Researcher: The target is General stress protein 13 from Lactobacillales, possibly a single domain of it.

Target sequence: MKIGDKLKGVITGIKPYGAFVSLENGTTGLIHISEIKTGYIDNIYNTLKVDQDVLVQVVDFDEFTQKASLSLRTLEEEKIKFLIATVSQIVD

Starting nanobody, numbered sequentially: QVQLQESGGGLVQAGGSLRLSCAASGNTYSTYSAGWYRQAPGKEREFVAAIYRSGRIEYADSVKGRFTISRDNAKNTVYLQMNSLKPEDTAVYYCASIWGEYWGQGTQVTVSS

Co-folded model of the target and the binder:
Amino acid sequence: MKIGDKLKGVITGIKPYGAFVSLENGTTGLIHISEIKTGYIDNIYNTLKVDQDVLVQVVDFDEFTQKASLSLRTLEEEKIKFLIATVSQIVD
Amino acid sequence: QVQLQESGGGLVQAGGSLRLSCAASGNTYSTYSAGWYRQAPGKEREFVAAIYRSGRIEYADSVKGRFTISRDNAKNTVYLQMNSLKPEDTAVYYCASIWGEYWGQGTQVTVSS
């Protein structure tokens, strides 16, 4: 597992500071609240649910503790940039 | 077992600056990824800034451009430089590990008009 890897996982717990994820490779990760989406989040419990399937990107990995820090926001930003580029070509 | 201790809070005029410190003691290898949160009276605790072991940094939108998080690994200390302070920044500021394992007791920051 390395920074930049994209993995599927399931949310197993939610706290005010982030959501815990069981990843498809057996590793446990955390989506920190700062990584859930661009912009403001007023309540993480309204944004994510336990047992929700997610696609996440590794933004940090501690090989010693085997803890993965995960992001939804990086994937959302990537998708938005792709959509903007596609719309610009269509309008021409 | 890790203990986190915040310092550097106080009273400051709007537009002023403060630097908060979060010193870690004990078995501290897990404190490389840390963050700052704050809680104003009658409000929910909110995220302020985070620094990951890799060096990745994230800020809440409300503090971007005004606050800077940094760390000194040799001193096991994470800092929050707060510039251009506003009355809305008044809160108890807490440092914590990213994974929520360890929390400091908080330091009061008060910004007067």

All structures and binding effects here come from computation, not measurement.

What do the nanobody edits Y52->W and R56->Y in CDR2, with W99->Q in CDR3, do?

Modeller: Predicted affinity decreases sharply, and no reliable binding pose emerges. In the starting design, Y52 rests on target S69, R56 forms a salt bridge with target E35, and W99 covers target F20, G29, L30, K67 and A68. Removing both a charge pair and a broad aromatic contact may be too much.

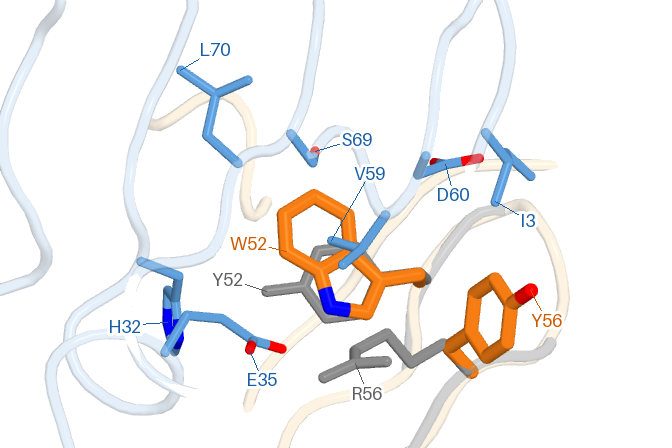
Y52->W and R56->Y are overlaid on the earlier pose near target E35, V59 and S69, with old side chains gray, new ones orange and target residues blue. In every panel, a dashed line is a polar contact in that particular model; the discussion ignores those that don't recur across predictions.

Researcher: What about Y52->F with E58->N, both in CDR2?

Modeller: The modelled interface improves greatly, and this becomes the parent sequence. F52 keeps target S69 and adds packing against H32. E58 had a salt bridge to target R73 but lay near the acidic E35; neutral N58 hydrogen-bonds to both, and to S34. An amide plausibly suits this mixed-charge patch, though the edits aren't tested separately. The nanobody's R53 also gains a salt bridge to target D60.

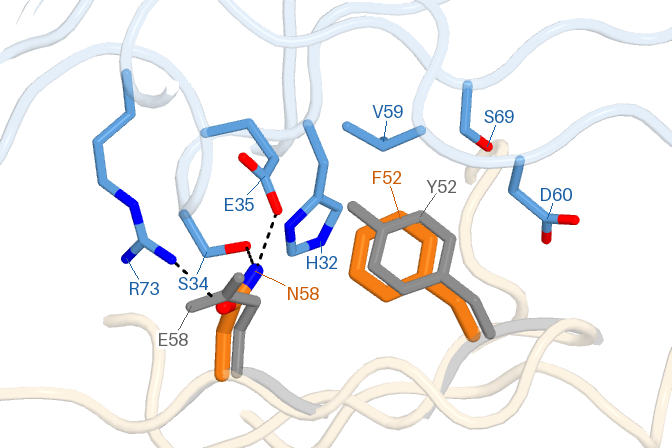
Y52->F and E58->N are shown with target H32, S34, E35, S69 and R73.

Researcher: And Y29->I in CDR1 with R56->Y?

Modeller: The pair is computed to be strongly unfavorable, with no dependable pose. In the parent sequence, Y29 lies against target F64 and T65, while R56 touches V59 and pairs with E35. Tyrosine cannot replace that positive charge, which may outweigh any relief from removing it near target R73.

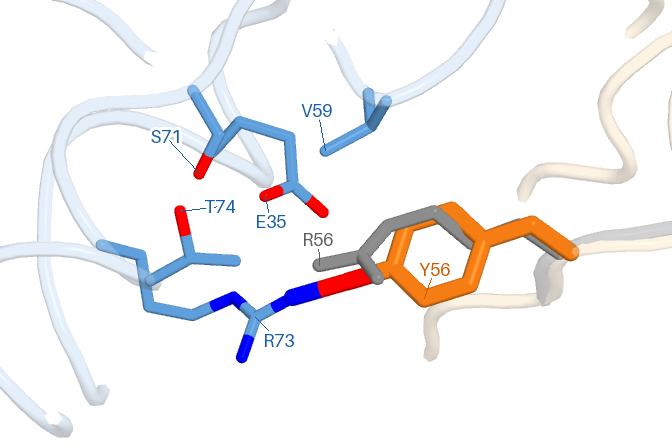
R56->Y is shown with target E35, V59 and R73.

Researcher: How do F52->A, R53->K and R56->Y fare, all in CDR2?

Modeller: Predicted affinity falls steeply, and the nanobody cannot be placed confidently. Alanine lacks the ring that meets target H32 and S69. Lysine keeps the charge R53 offers target D60, but has fewer hydrogen-bonding options. R56->Y again removes the partner of target E35.

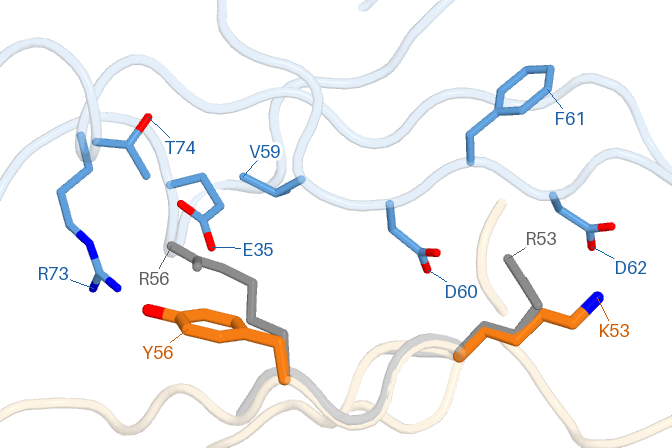
R56->Y and R53->K are overlaid on the earlier pose beside target E35, D60 and F61.

Researcher: What happens with R53->N and N58->G?

Modeller: The modelled interface deteriorates. N53 retains a backbone hydrogen bond to target D60 and contact with D62, but loses the salt bridge and a hydrogen bond to the F61 backbone. G58 only grazes target S34, giving up asparagine's bonds to S34, E35 and R73. A new bond from framework D61 to the target Y40 backbone apparently doesn't compensate.

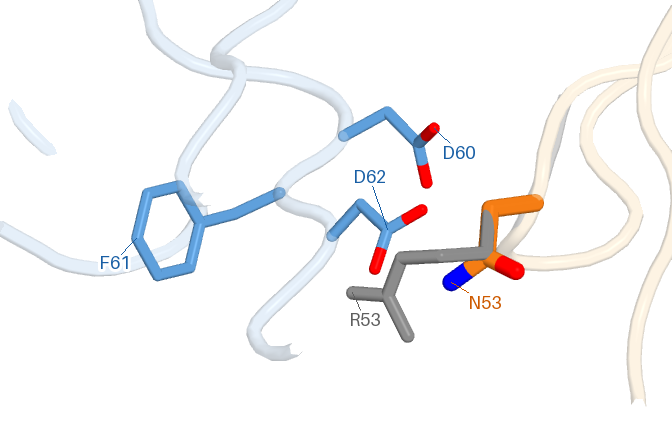
R53->N is shown with target D60, F61 and D62.

Researcher: And F52->Y together with W99->N?

Modeller: Predicted affinity is about unchanged, so the parent sequence stays. Y52 leaves target H32 but hydrogen-bonds to E35 and packs against V59, D60 and S69. N99 merely brushes the patch around target F20 and L30 that tryptophan covered. Nanobody S33 also gains a bond to target D60, so gains and losses may cancel.

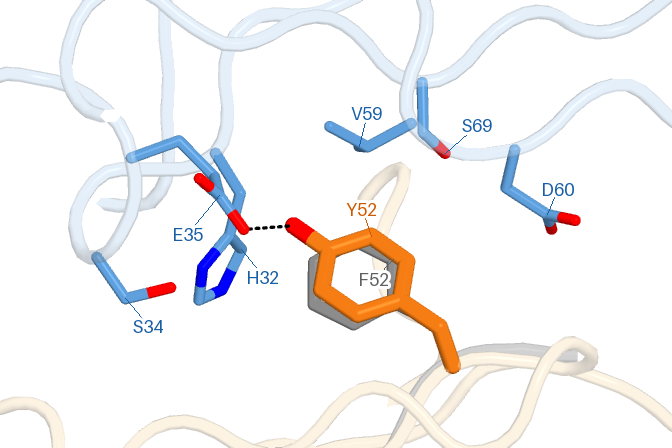
F52->Y is shown with target H32, E35, V59, D60 and S69.

Researcher: What about R53->Q and W99->S?

Modeller: These edits are computed to be unfavorable. Q53 keeps the backbone bond to target D60, without the salt bridge or the bond to F61. Serine is too small to cover target F20 and L30 as W99 does. Either loss could contribute.

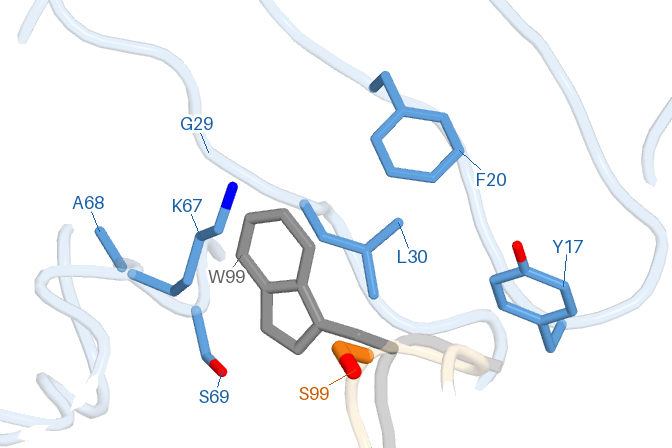
W99->S is shown with target Y17, F20, L30 and K67.

Researcher: How does F52->L do with R56->Y?

Modeller: The modelled interface deteriorates badly, leaving no trustworthy pose. Leucine stays hydrophobic but lacks the flat ring lying against target H32 and S69. Every variant so far containing R56->Y has fared similarly, which points to the lost salt bridge with target E35, although that edit never appears alone.

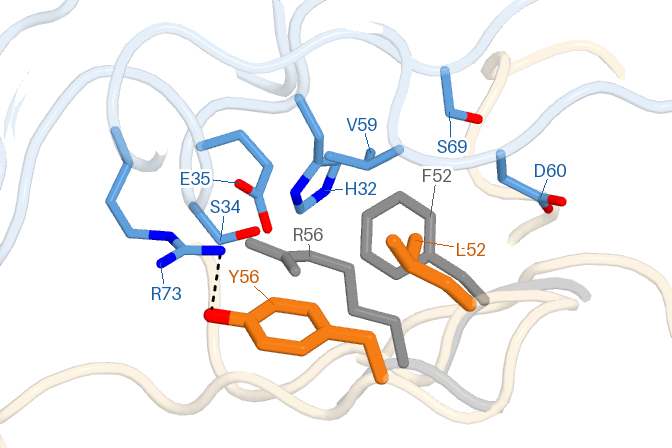
R56->Y and F52->L are shown with target H32, E35, S69 and R73.

Researcher: What do Y29->D, F52->Q and, in CDR3, G100->D do?

Modeller: Predicted affinity decreases. D29 loses hold of target F64 and T65, and Q52 trades ring packing for a hydrogen bond to target S69. D100 hardly reaches target K67, while the nanobody's E101 switches its salt bridge from K67 to target K15. The added acid seems to rearrange charge pairs without making one itself.

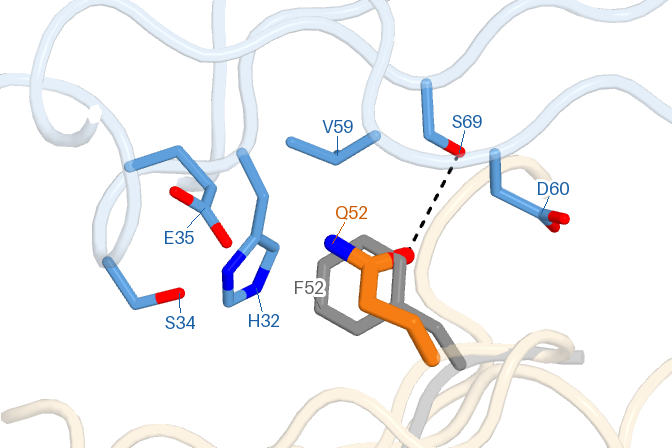
F52->Q is shown with target H32, E35 and S69.

Researcher: And S54->N in CDR2 with I98->Y in CDR3?

Modeller: The combination is computed to be unfavorable. S54 touched target D60, whereas N54 hydrogen-bonds to the V59 backbone. I98 touched target H32; Y98 adds S69 and L30, including a bond to the L30 backbone. However, nanobody F52 loses target S69, R56 loses V59, and Y29 loses T65. The larger ring may displace its neighbors.

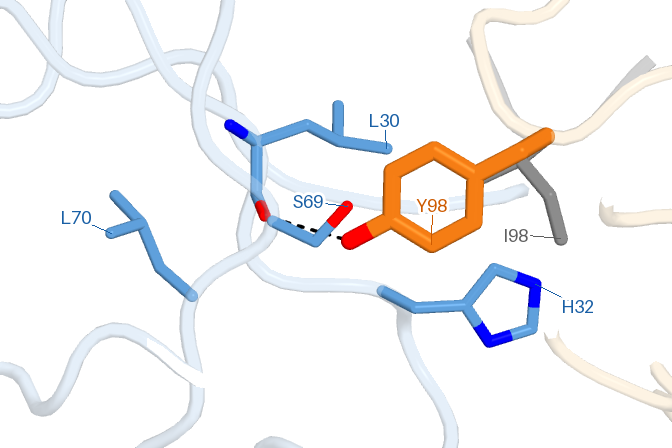
I98->Y is shown with target L30, H32 and S69.

Researcher: What about N58->Y with E101->N in CDR3?

Modeller: There is a large decrease in predicted affinity, and the pose becomes uncertain. Tyrosine probably cannot reproduce the compact amide's bonds to target S34, E35 and R73. Neutral N101 also cannot form the salt bridge that glutamate makes with target K67.

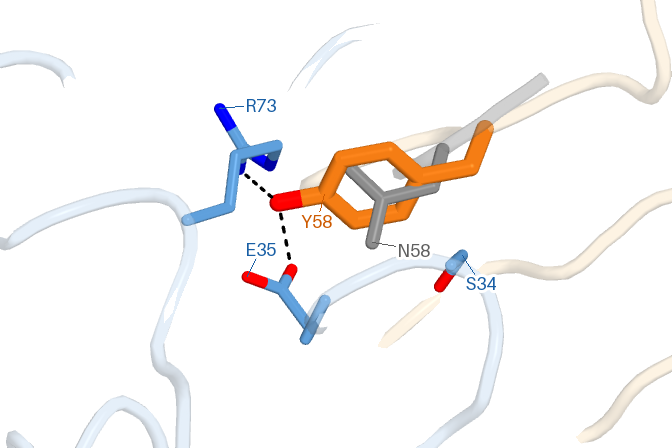
N58->Y is shown with target S34, E35 and R73.

Researcher: How about F52->K, R53->Y and N58->W?

Modeller: Together they are computed to be highly unfavorable, without a convincing pose. They remove the ring against target H32, the charge facing D60, and the amide among S34, E35 and R73. Tryptophan may be too bulky for that last site, but the causes can't be separated.

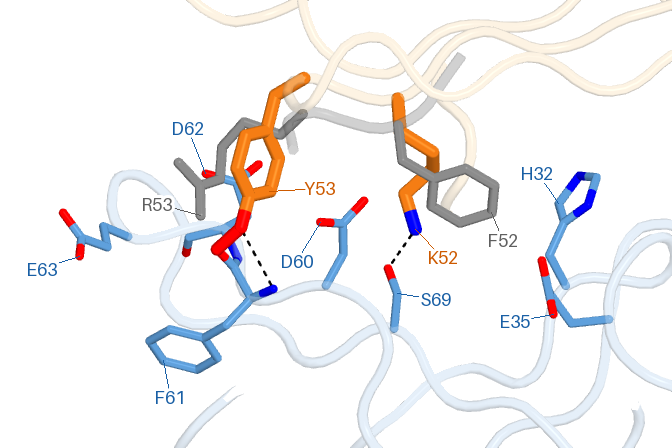
R53->Y and F52->K are shown with target H32, D60, D62 and S69.

Researcher: What follows from Y29->D, S54->I and R56->P?

Modeller: The modelled interface deteriorates severely. D29 has no lasting contact, I54 scarcely meets the target D60 that serine packed against, and P56 forfeits the salt bridge to target E35. Nanobody F52 and R53 lose contacts too, suggesting that proline's constrained backbone or the bulkier isoleucine disturbs CDR2.

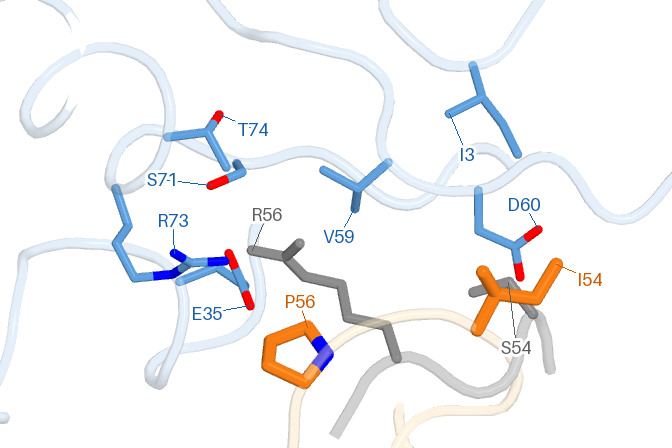
R56->P and S54->I are shown with target I3, E35, D60 and R73.

Researcher: And Y29->R, S54->N and N58->L?

Modeller: Predicted affinity drops greatly, with no credible pose. The edits change the residues facing target F64, D60 and S34, respectively. Leucine is about asparagine's size, but its side chain cannot hydrogen-bond to target S34, E35 or R73, making it a plausible contributor.

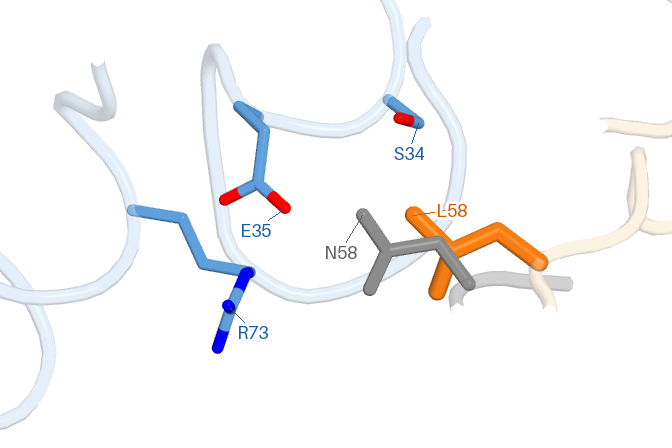
N58->L is shown with target S34, E35 and R73.

Researcher: What about Y29->E, R53->I and S54->P?

Modeller: This variant is computed to be very unfavorable. E29 no longer holds target F64 or T65. I53 still touches target D60 but makes none of arginine's polar bonds, and P54 just skims target V59. Proline also lacks a backbone NH, so this stretch probably offers the acidic D60 too few donors.

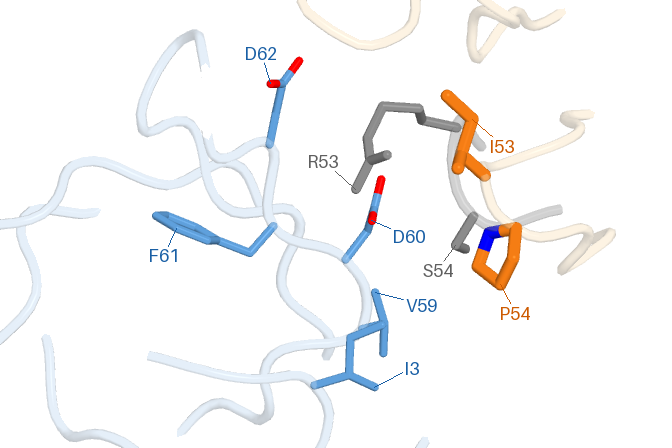
R53->I and S54->P are shown with target V59, D60 and F61.

Researcher: How do Y29->L, R53->S and S54->N fare?

Modeller: Predicted affinity increases, and this becomes the parent sequence. S53 gives up the salt bridge but hydrogen-bonds to target D60 through both side chain and backbone. N54 keeps the packing on D60, adds a backbone bond to it, and bonds to the target V59 backbone. L29 makes no steady contact, so tyrosine's packing there appears dispensable. Since S54->N also appears in less favorable variants, the benefit may depend on this combination.

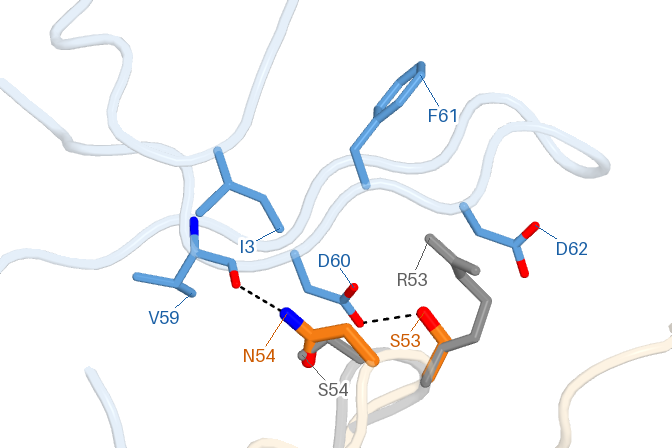
R53->S and S54->N are shown with target V59, D60 and F61.

Researcher: What do S30->L and A34->I in CDR1 do?

Modeller: The modelled interface is about as good as before, and the parent sequence is kept. Neither original residue has a steady contact. L30 of the nanobody now reaches target F64, while I34 still touches nothing consistently. That extra hydrophobic contact seems to add little.

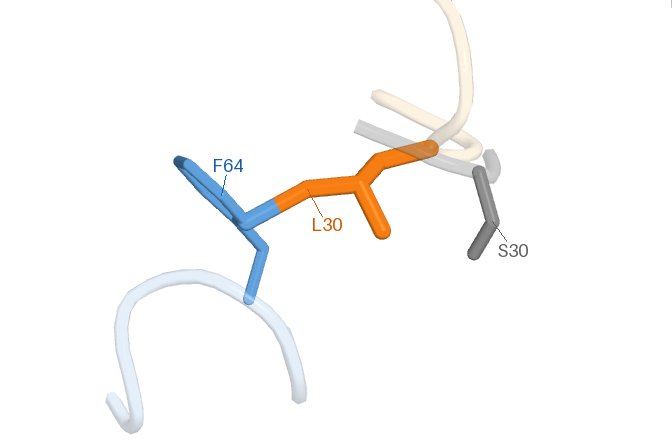
S30->L is shown with target F64.

Researcher: And S30->L with T31->V, also in CDR1?

Modeller: They are computed to be roughly neutral, and are not carried forward. Neither position holds the target steadily, before or after. Elsewhere, nanobody N54 gains contact with target I3, and W99 gains a backbone bond to target Y17 as framework W103 loses its packing there.

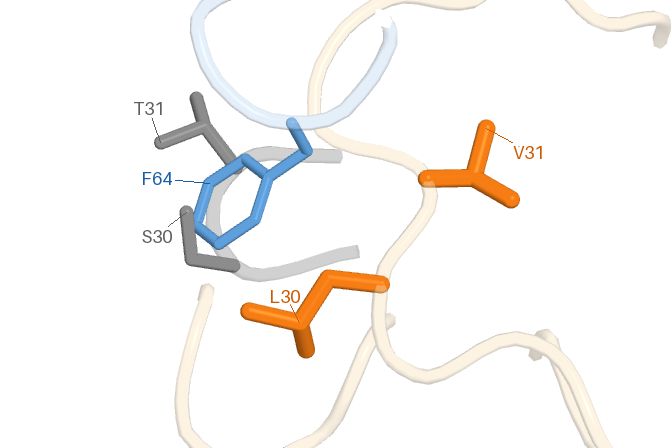
S30->L and T31->V are shown near target F64, with the old binder overlaid on the new pose.

Researcher: Which design comes out best overall?

Modeller: The one carrying Y29->L, Y52->F, R53->S, S54->N and E58->N. Its predicted affinity is greatly increased over the start, though confidence in its modelled interface is only moderate.

Final sequence: QVQLQESGGGLVQAGGSLRLSCAASGNTLSTYSAGWYRQAPGKEREFVAAIFSNGRINYADSVKGRFTISRDNAKNTVYLQMNSLKPEDTAVYYCASIWGEYWGQGTQVTVSS

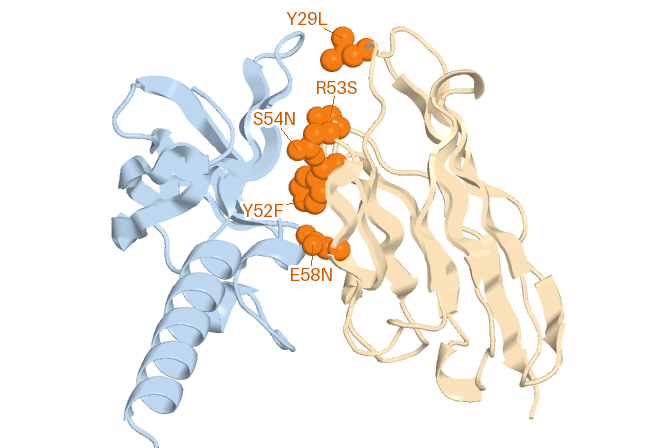
The final complex shows the target in pale blue, the binder in pale orange and side chains differing from the start as orange spheres.

Researcher: So what does this target want from a binder?

Modeller: The predictions favor a CDR2 rich in hydrogen bonds, though edits always come in groups, so single-position preferences are inferred. They favor an aromatic ring at 52 by target S69, serine at 53 with asparagine at 54 against V59 and D60, arginine at 56 for E35, and asparagine at 58 among S34, E35 and R73.

In CDR3, the best model keeps I98 on target H32, E101 paired with K67, and W99 over F20 and L30, although one variant loses that tryptophan without a net predicted cost. Framework Y37, F47 and W103, never edited, contact target Y17 and the stretch from H32 to S34. CDR1 positions 29 to 31 seem to matter little.

The predictions argue against replacing R56, putting glycine or large or hydrophobic residues at 58, removing the ring at 52, introducing proline at 54 or 56, and enlarging 98 to tyrosine.